# Side chains at the interface of a nanobody and a DinB family protein

The target was a bacterial DinB family protein: MDEVLGYFFRQNLWANLQLIDFCRRLRDDQLDSTVPGTMGTIRQILQHILGAEGRYVTGLGGTLPAGAVDERTPWPGFDALEAAARSTGEALIALASERLADRQVERNLGDRSFRVPAKTVLVQAFQHGTDHRSQAQTIITQLGMEPPALDAWAYARAVGEFVEL

The starting binder was a nanobody (VHH) of 117 residues: EVQLVESGGGLVQPGGSLTLSCAASGFTFSLSYMAWYRQAPGKKRELVAFITRGGPTGYMDSVKGRFTISRDNAKNSVYLQMNSLRAEDTAVYYCAAAERTSVNVSWGQGTLVTVSS

A model of the two together, with the target as the first chain:
């Protein structure tokens, strides 16, 4: 098991949970805000992050867990998003902790199909979450608010691994 | 210290019913995500059902309509009502809890459910 790779996905789950919890407190008009250059509203971004995680899990040969969401369905609510984040996040941690070797996976995106190493999918899953959480943070900033800290330093603080000197 | 103590497992014939209970302590139960997982011999642990702090629930496809998760915040307990049991439901069942935005999941020791003629 790659200790550092598992750490990335623990941080990814943590960051999703932080952002979901922050966004629970926003009004509907704030949640329906967007800025040019993002993929959509805060609602759409959250649902997309977690819908994509379900697809990464199945693309790596895992089973889609209970509670997984799909961004093509109606807004599921924050309790459902939290449940999805935990379900797909735990599955990604488990998959990242397995020895996937140089196994190849097929991906189908609309009218395109391609094959990549499993490690490429894992890297994409982590980067995808980081990119879209940053888009949500940008919208929050444009609303005049301080977005949550979601980086590795913040995670280390949350889990007791950050020592001030 | 977080403690989760499962009970209610046992041997039951196919088509029978069992109710699993999980008594929880050491955390703010009413604000927690609670779940039941199971692990059959030779298989990975899998999420069976969850109940959110707000009340919404979810189930794995193979148990929908047969299993019901519920919680009693006054008793710090979560339950899994298992009806129409099948041989493939045989497993050790684990209670799981996570607080607030914590990544850390706390696990019980498990209770064995055997569905056999």
């Amino acid at each position: 098991m790659d200790e550092v790779l598992g750490y990335f996905f623990r941080q990814n789950l943590w960051a999703n949970l932080q952002l979901i919890d922050f966004c629970r407190r926003l009004r509907d008009d704030q949640l329906d805000s967007t800025v040019p250059g993002t993929m959509g509203t805060i609602r759409q971004i959250l649902q997309h992050i977690l819908g994509a995680e379900g697809r990464y899990v199945t693309g790596l040969g895992g089973t889609l867990p209970a509670g997984a969401v799909d961004e093509r369905t109606p807004w599921p609510g924050f309790d459902a998003l939290e449940a999805a984040a935990r379900s797909t996040g735990e599955a990604l941690i488990a998959l990242a902790s397995e020895r996937l070797a140089d196994r190849q996976v097929e991906r189908n995106l609309g009218d395109r199909s391609f094959r990549v190493p499993a490690k490429t999918v894992l890297v994409q899953a982590f980067q995808h979450g980081t990119d879209h959480r940053s888009q949500a943070q940008t919208i929050i900033t444009q609303l005049g608010m301080e977005p949550p800290a979601l980086d590795a330093w913040a995670y280390a603080r949350a889990v007791g691994e950050f020592v001030e000197l | 210290e977080v403690q989760l103590v499962e009970s209610g497992g046992g041997l039951v014939q196919p088509g029978g019913s069992l109710t699993l209970s999980c008594a929880a302590s050491g955390f703010t139960f009413s604000l927690s995500y609670m779940a039941w997982y199971r692990q059959a011999p030779g298989k990975k642990r899998e999420l069976v059902a969850f109940i959110t702090r707000g009340g919404p629930t979810g189930y794995m496809d193979s148990v929908k309509g047969r299993f019901t998760i519920s919680r009693d915040n006054a008793k710090n307990s979560v339950y899994l009502q298992m009806n129409s049991l099948r041989a493939e439901d045989t497993a050790v069942y684990y209670c799981a809890a996570a607080e607030r935005t914590s990544v850390n999941v706390s696990w019980g020791q498990g209770t064995l459910v055997t569905v056999s003629s």

The site was mostly helical, spanning target residues R10 to R25 and D79 to E90, with the target's loop residues A66, G67 and E98 alongside. The binder's CDR1 and CDR2 lay mainly against the second stretch and the A66 loop, while CDR3 reached both helical stretches. Numbering is sequential along each chain and follows no antibody scheme.

All structures and outcomes here were computed, and no measurement of affinity supports them. Each mutant was made from the best design so far, called the reference, and was compared with it. Residues belong to the binder unless identified as the target's.

## CDR1, CDR2 and the surface around target A83

The first mutant carried F50->V in CDR2, where the phenylalanine had rested against target A66, G67 and A83. For this binder, the replacement was predicted to hinder binding severely. The mutant could not be placed on the target with confidence. Alanine and glycine offer a shallow surface that a broad ring can cover, and valine was probably too short to span it.

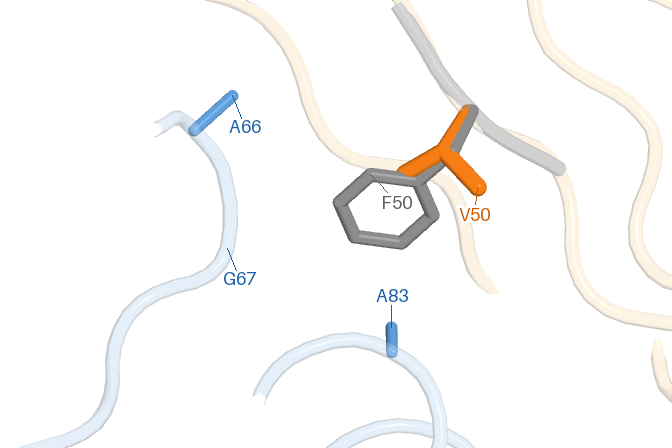
F50->V is shown laid onto the reference pose, with the old side chain gray, the new one orange and target A66, G67 and A83 blue. Each close-up shows one of several predicted models, with close polar atoms joined by dashes; the text counts only contacts that most of the models share.

The next mutant combined Y33->F with G54->D. Y33 in CDR1 had packed against target A83 and R86, and G54 had made a backbone hydrogen bond to target D79. Bearing these substitutions, the binder was expected to bind less strongly. Its position on the target was uncertain. A new carboxylate near the acidic target D79 may have been repelled, or the tyrosine hydroxyl may have been missed, but the two effects could not be separated.

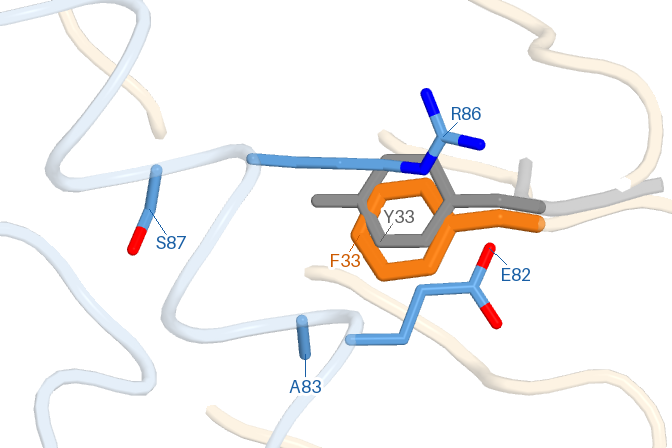
Y33->F is shown with target E82, A83, R86 and S87.

Y33->E was then paired with V105->I, changing the ring that lay on target A83 and R86 and a CDR3 valine that only grazed target E90. In the modelled complex, this was a strongly affinity-reducing change. No reliable pose emerged. Glutamate can pair with arginine in principle, but it lacks the flat face of tyrosine, and that loss seemed a likelier cause than the conservative replacement at 105.

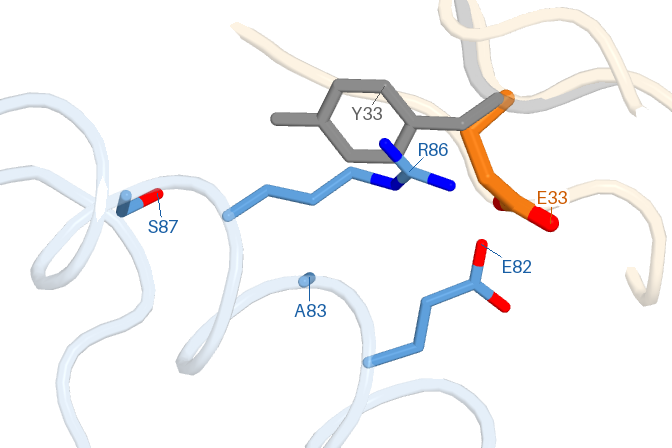
Y33->E is laid onto the reference pose beside target E82, A83, R86 and S87.

## The edges of CDR2 and CDR3

Y59->H and V105->Y altered two residues in glancing contact, the first with target A66 and the second with target E90. Our model estimated that the pair boosted binding, and this mutant became the reference. H59 still only brushed target A66, while Y105 lightly touched both R86 and E90 of the target. The longer reach of tyrosine may have helped, although such faint contacts explained little and neither replacement was tested alone.

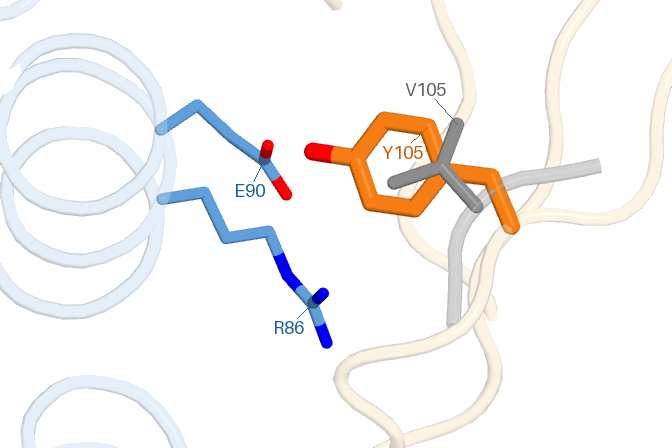
V105->Y is shown with target R86 and E90.

P56->V replaced a CDR2 proline that had sat against target D79. For this binder, the replacement was predicted to help binding, and it was carried forward. V56 kept the same packing, and nearby T52 gained a hydrogen bond to target D79. Proline restricts the backbone, so its removal may have let the loop settle into a better position around the aspartate.

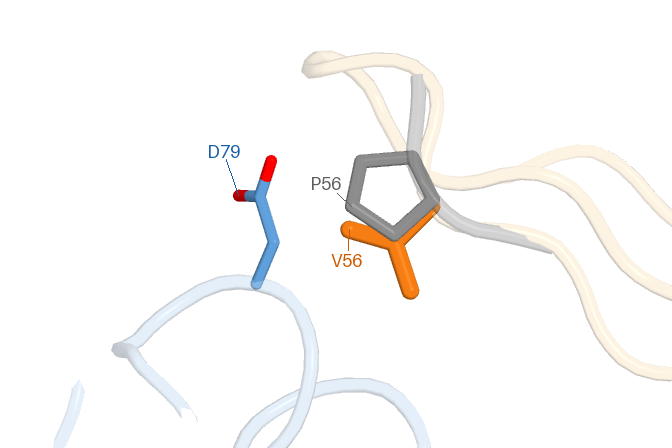
P56->V is shown with target D79.

## The loops across the two helical stretches

Y33->S came with S102->M. Y33 had covered target A83 and R86, while S102 in CDR3 had formed a backbone hydrogen bond with that same arginine. Bearing both substitutions, the binder was computed to bind far less strongly. It found no dependable placement. Serine was probably too small to stand in for the ring, though the methionine could also have contributed.

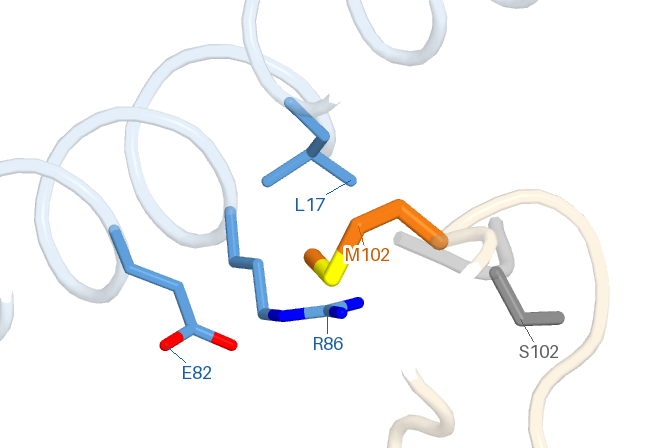
S102->M is laid onto the reference pose near target L17, E82 and R86.

S102->R and V103->L changed neighbours in CDR3, the serine bonded through the backbone to target R86 and the valine nestled against target L13 and W14. In the modelled complex, this variant was affinity-reducing. R102 kept the backbone bond, L103 added target R10 to its contacts, and both framework Y37 and Y105 gained hydrogen bonds to target E90. These gains did not explain the loss. One possible cost was placing a positive charge near target R86.

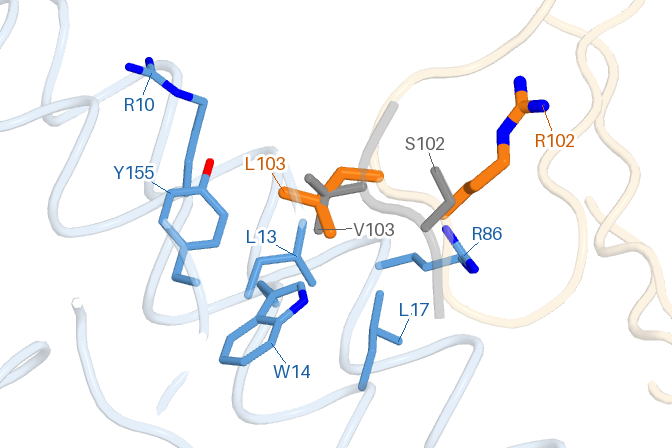
V103->L and S102->R are shown with target R10, L13, W14, L17 and R86.

F50->E and T52->K put two charges into CDR2. F50 had covered target A66, G67 and A83, and T52 had both packed against and hydrogen-bonded to target D79. Our model estimated that the pair greatly diminished binding. No trustworthy arrangement of the complex was found. Burying a carboxylate against small nonpolar residues is costly, and any attraction between the lysine and target D79 apparently fell short of compensating.

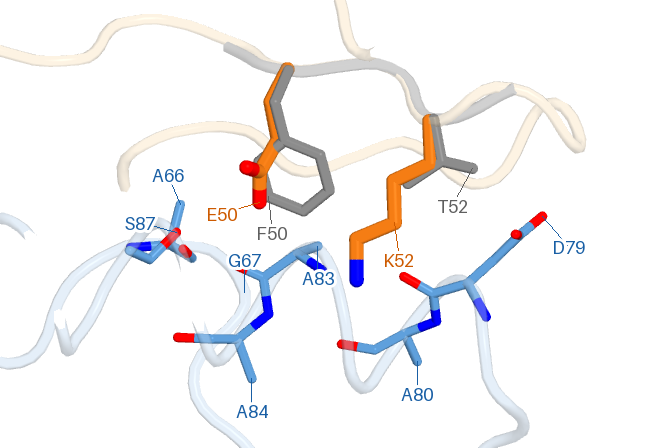
F50->E and T52->K are laid onto the reference pose near target A66, G67, D79 and A83.

Y33->W, made alone, enlarged the ring lying on target A83 and R86. For this binder, the replacement was predicted to hinder binding. Tryptophan touched the same two residues, so the contacts gave no clear cause. An aromatic ring was evidently not the whole requirement, and the size or hydroxyl of tyrosine may have suited this spot better.

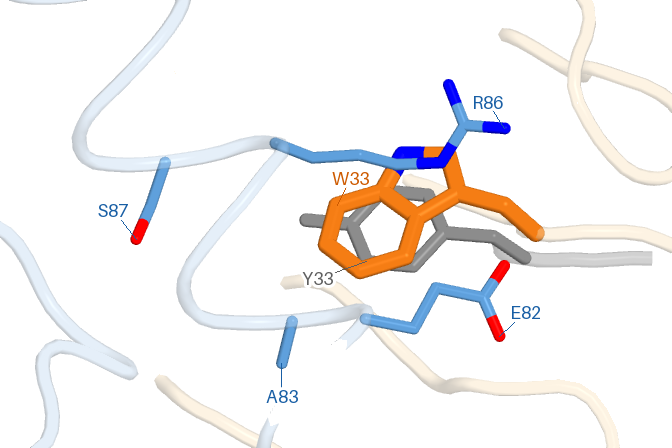
Y33->W is shown with target E82, A83, R86 and S87.

R53->E was combined with V103->W. In the reference, R53 formed a salt bridge with target E82 while lying near the like-charged target R24, and V103 leaned on target L13 and W14. With these substitutions, the binder was expected to bind much less strongly. Its pose could not be established. The charge reversal probably set glutamate against an acidic patch, and tryptophan may have been too bulky for the valine's place.

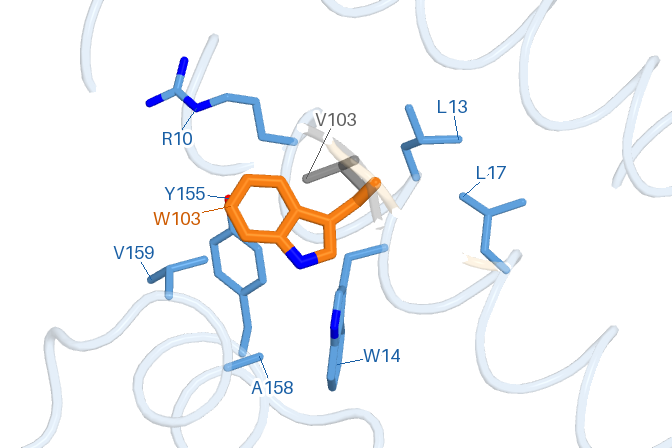
V103->W is shown among target residues including R10, L13, W14 and Y155.

## Around the target helix from D79 to E90

A98->V enlarged a residue at the base of CDR3 that had only just reached target R86. In the modelled complex, this was an affinity-reducing change. Valine packed more fully against the arginine, yet the closer contact brought no benefit. Its branched side chain may have crowded a target residue that Y33, R100 and S102 also engaged.

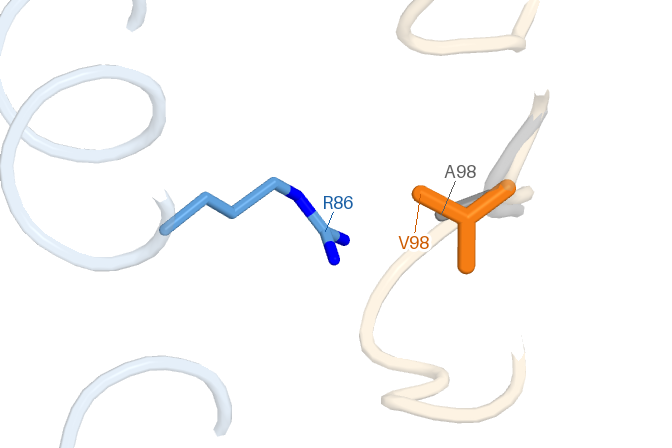
A98->V is shown with target R86.

Y33->F and Y105->F removed the hydroxyls from two rings, one seated on target A83 and R86 and the other skimming target R86 and E90. Our model estimated that this diminished binding. F33 retained its packing, whereas F105 had no consistent contact with the target. At least one hydroxyl therefore seemed useful, although the pair did not reveal which.

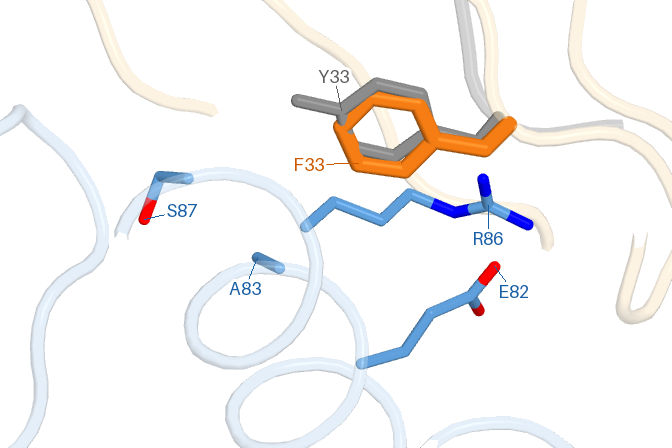
Y33->F is shown beside target E82, A83, R86 and S87.

F50->V was tried again, now in the reference carrying V56, H59 and Y105, where the ring still lay over target A66, G67 and A83. For this binder too, it was predicted to hinder binding severely. Valine scarcely reached those residues. Framework L47 came against target A66 and S87, and T52 met target A83 but lost its hydrogen bond to target D79. The interface appeared to shift around the gap without making up for the ring.

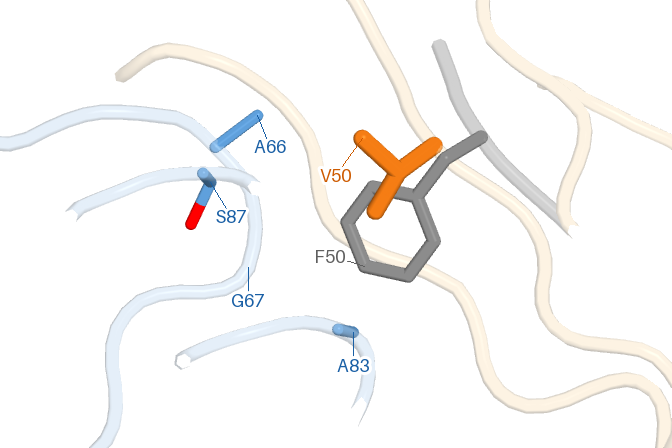
F50->V is shown with target A66, G67, A83 and S87.

## Polar contacts of CDR3 and CDR2

T101->G was paired with Y105->H. T101 had packed against target L17, Q18 and D21 and hydrogen-bonded to the glutamine, while Y105 had lightly touched target R86 and E90. Bearing these substitutions, the binder was predicted to bind with about the same strength, and the reference was kept. G101 made a backbone hydrogen bond to target Q18, and H105 and Y37 bonded to target E90. The backbone bond to target R86 passed from R100 to E99, and R100 settled against target D21. These new contacts may have offset the lost threonine packing.

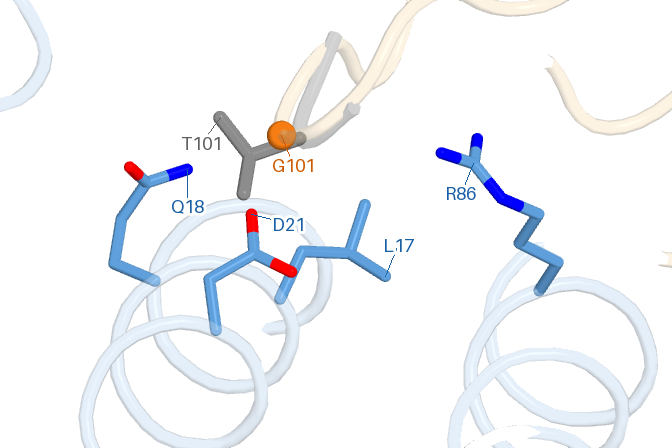
T101->G is shown with target L17, Q18, D21 and R86.

H59->Y restored the starting residue at a position grazing target A66, and S102->Q replaced the serine that shared a backbone hydrogen bond with target R86. In the modelled complex, this variant was affinity-enhancing, and it became the reference. Both positions kept their earlier contacts. Elsewhere, Y37 and Y105 gained hydrogen bonds to target E90, and R53 regained a salt bridge with target D21. The benefit may thus have been indirect, and it could not be assigned to either replacement alone.

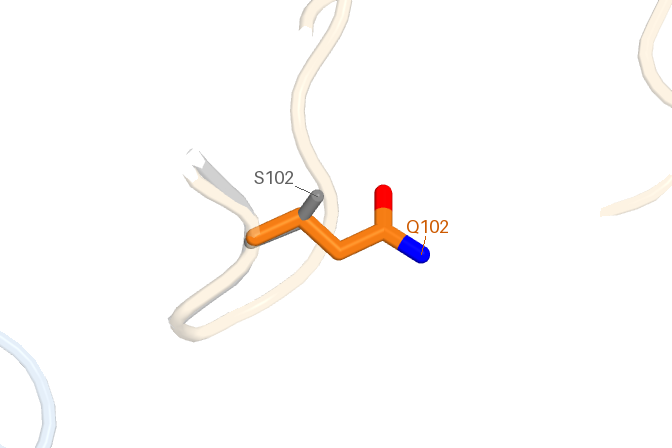
S102->Q is shown with no target residue near enough to be drawn.

A98->Q put a longer, polar side chain where alanine had made only faint contact with target R86. Our model estimated that it sharply diminished binding. Yet Q98 packed against target R86 and hydrogen-bonded to both it and target E90, and V103 reached target R10. The contacts alone did not account for the result. As with valine here, extra bulk may have strained the fit around the arginine.

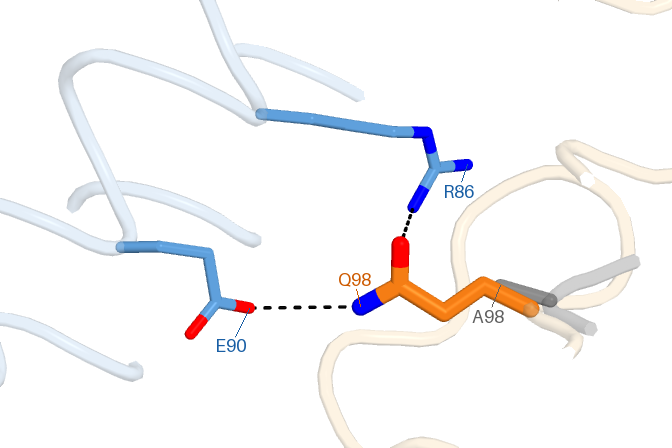
A98->Q is shown with target R86 and E90.

R53->A came with Q102->D. R53 had formed salt bridges with target D21 and E82 and lain against target R24, and Q102 had a backbone hydrogen bond to target R86. For this binder, the pair was predicted to hinder binding greatly. A53 made no lasting contact, while D102 kept the backbone bond. The lost salt bridges were the likeliest cause, although a cost from the aspartate could not be excluded.

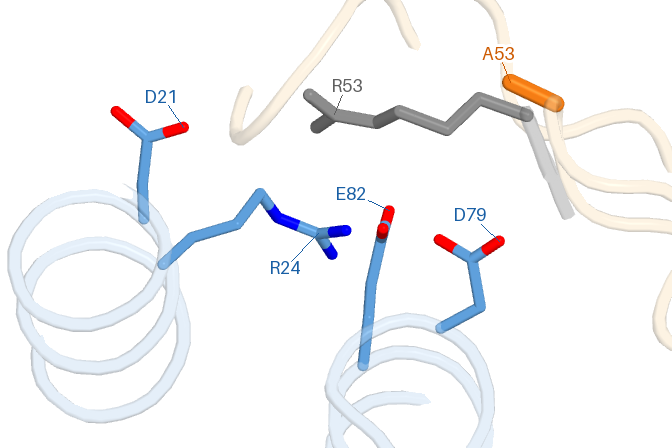
R53->A is shown with target D21, R24, D79 and E82.

## The interface as a whole

The best design carried P56->V, S102->Q and V105->Y, with position 59 back at tyrosine: EVQLVESGGGLVQPGGSLTLSCAASGFTFSLSYMAWYRQAPGKKRELVAFITRGGVTGYMDSVKGRFTISRDNAKNSVYLQMNSLRAEDTAVYYCAAAERTQVNYSWGQGTLVTVSS

Its predicted binding ranked far above that of the start, and its interface was modelled with moderate confidence.

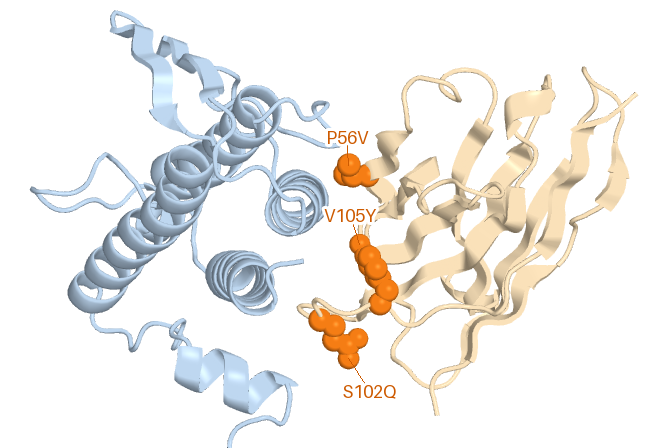
The whole final complex is shown with the target pale blue, the binder pale orange and the side chains that differ from the start as orange spheres.

The predictions favored a binder with phenylalanine at 50 over target A66, G67 and A83, tyrosine at 33 against target R86, and arginine at 53 between target D21 and E82. Around target D79, they favored valine over proline at 56, with T52 and G54 supplying hydrogen bonds. In CDR3, the preferred design kept a small alanine at 98 and a compact valine at 103 on target L13 and W14. It held target R86 through backbone bonds at R100 and Q102, and target E90 through Y105 and framework Y37. The evidence was most direct at 33, 50, 56 and 98, where replacements were made singly, while the T101 side chain appeared dispensable in the one pairing tried.

The predictions disfavored shrinking the ring at 50, enlarging the one at 33 and adding bulk at 98. Mutants that put a charge at 33 or 50, or removed the positive charge at 53, also fared poorly, though each carried a second replacement. Several mutants gained contacts and still ranked lower, so the size and charge of a side chain seemed a better guide to this target than how much it touched.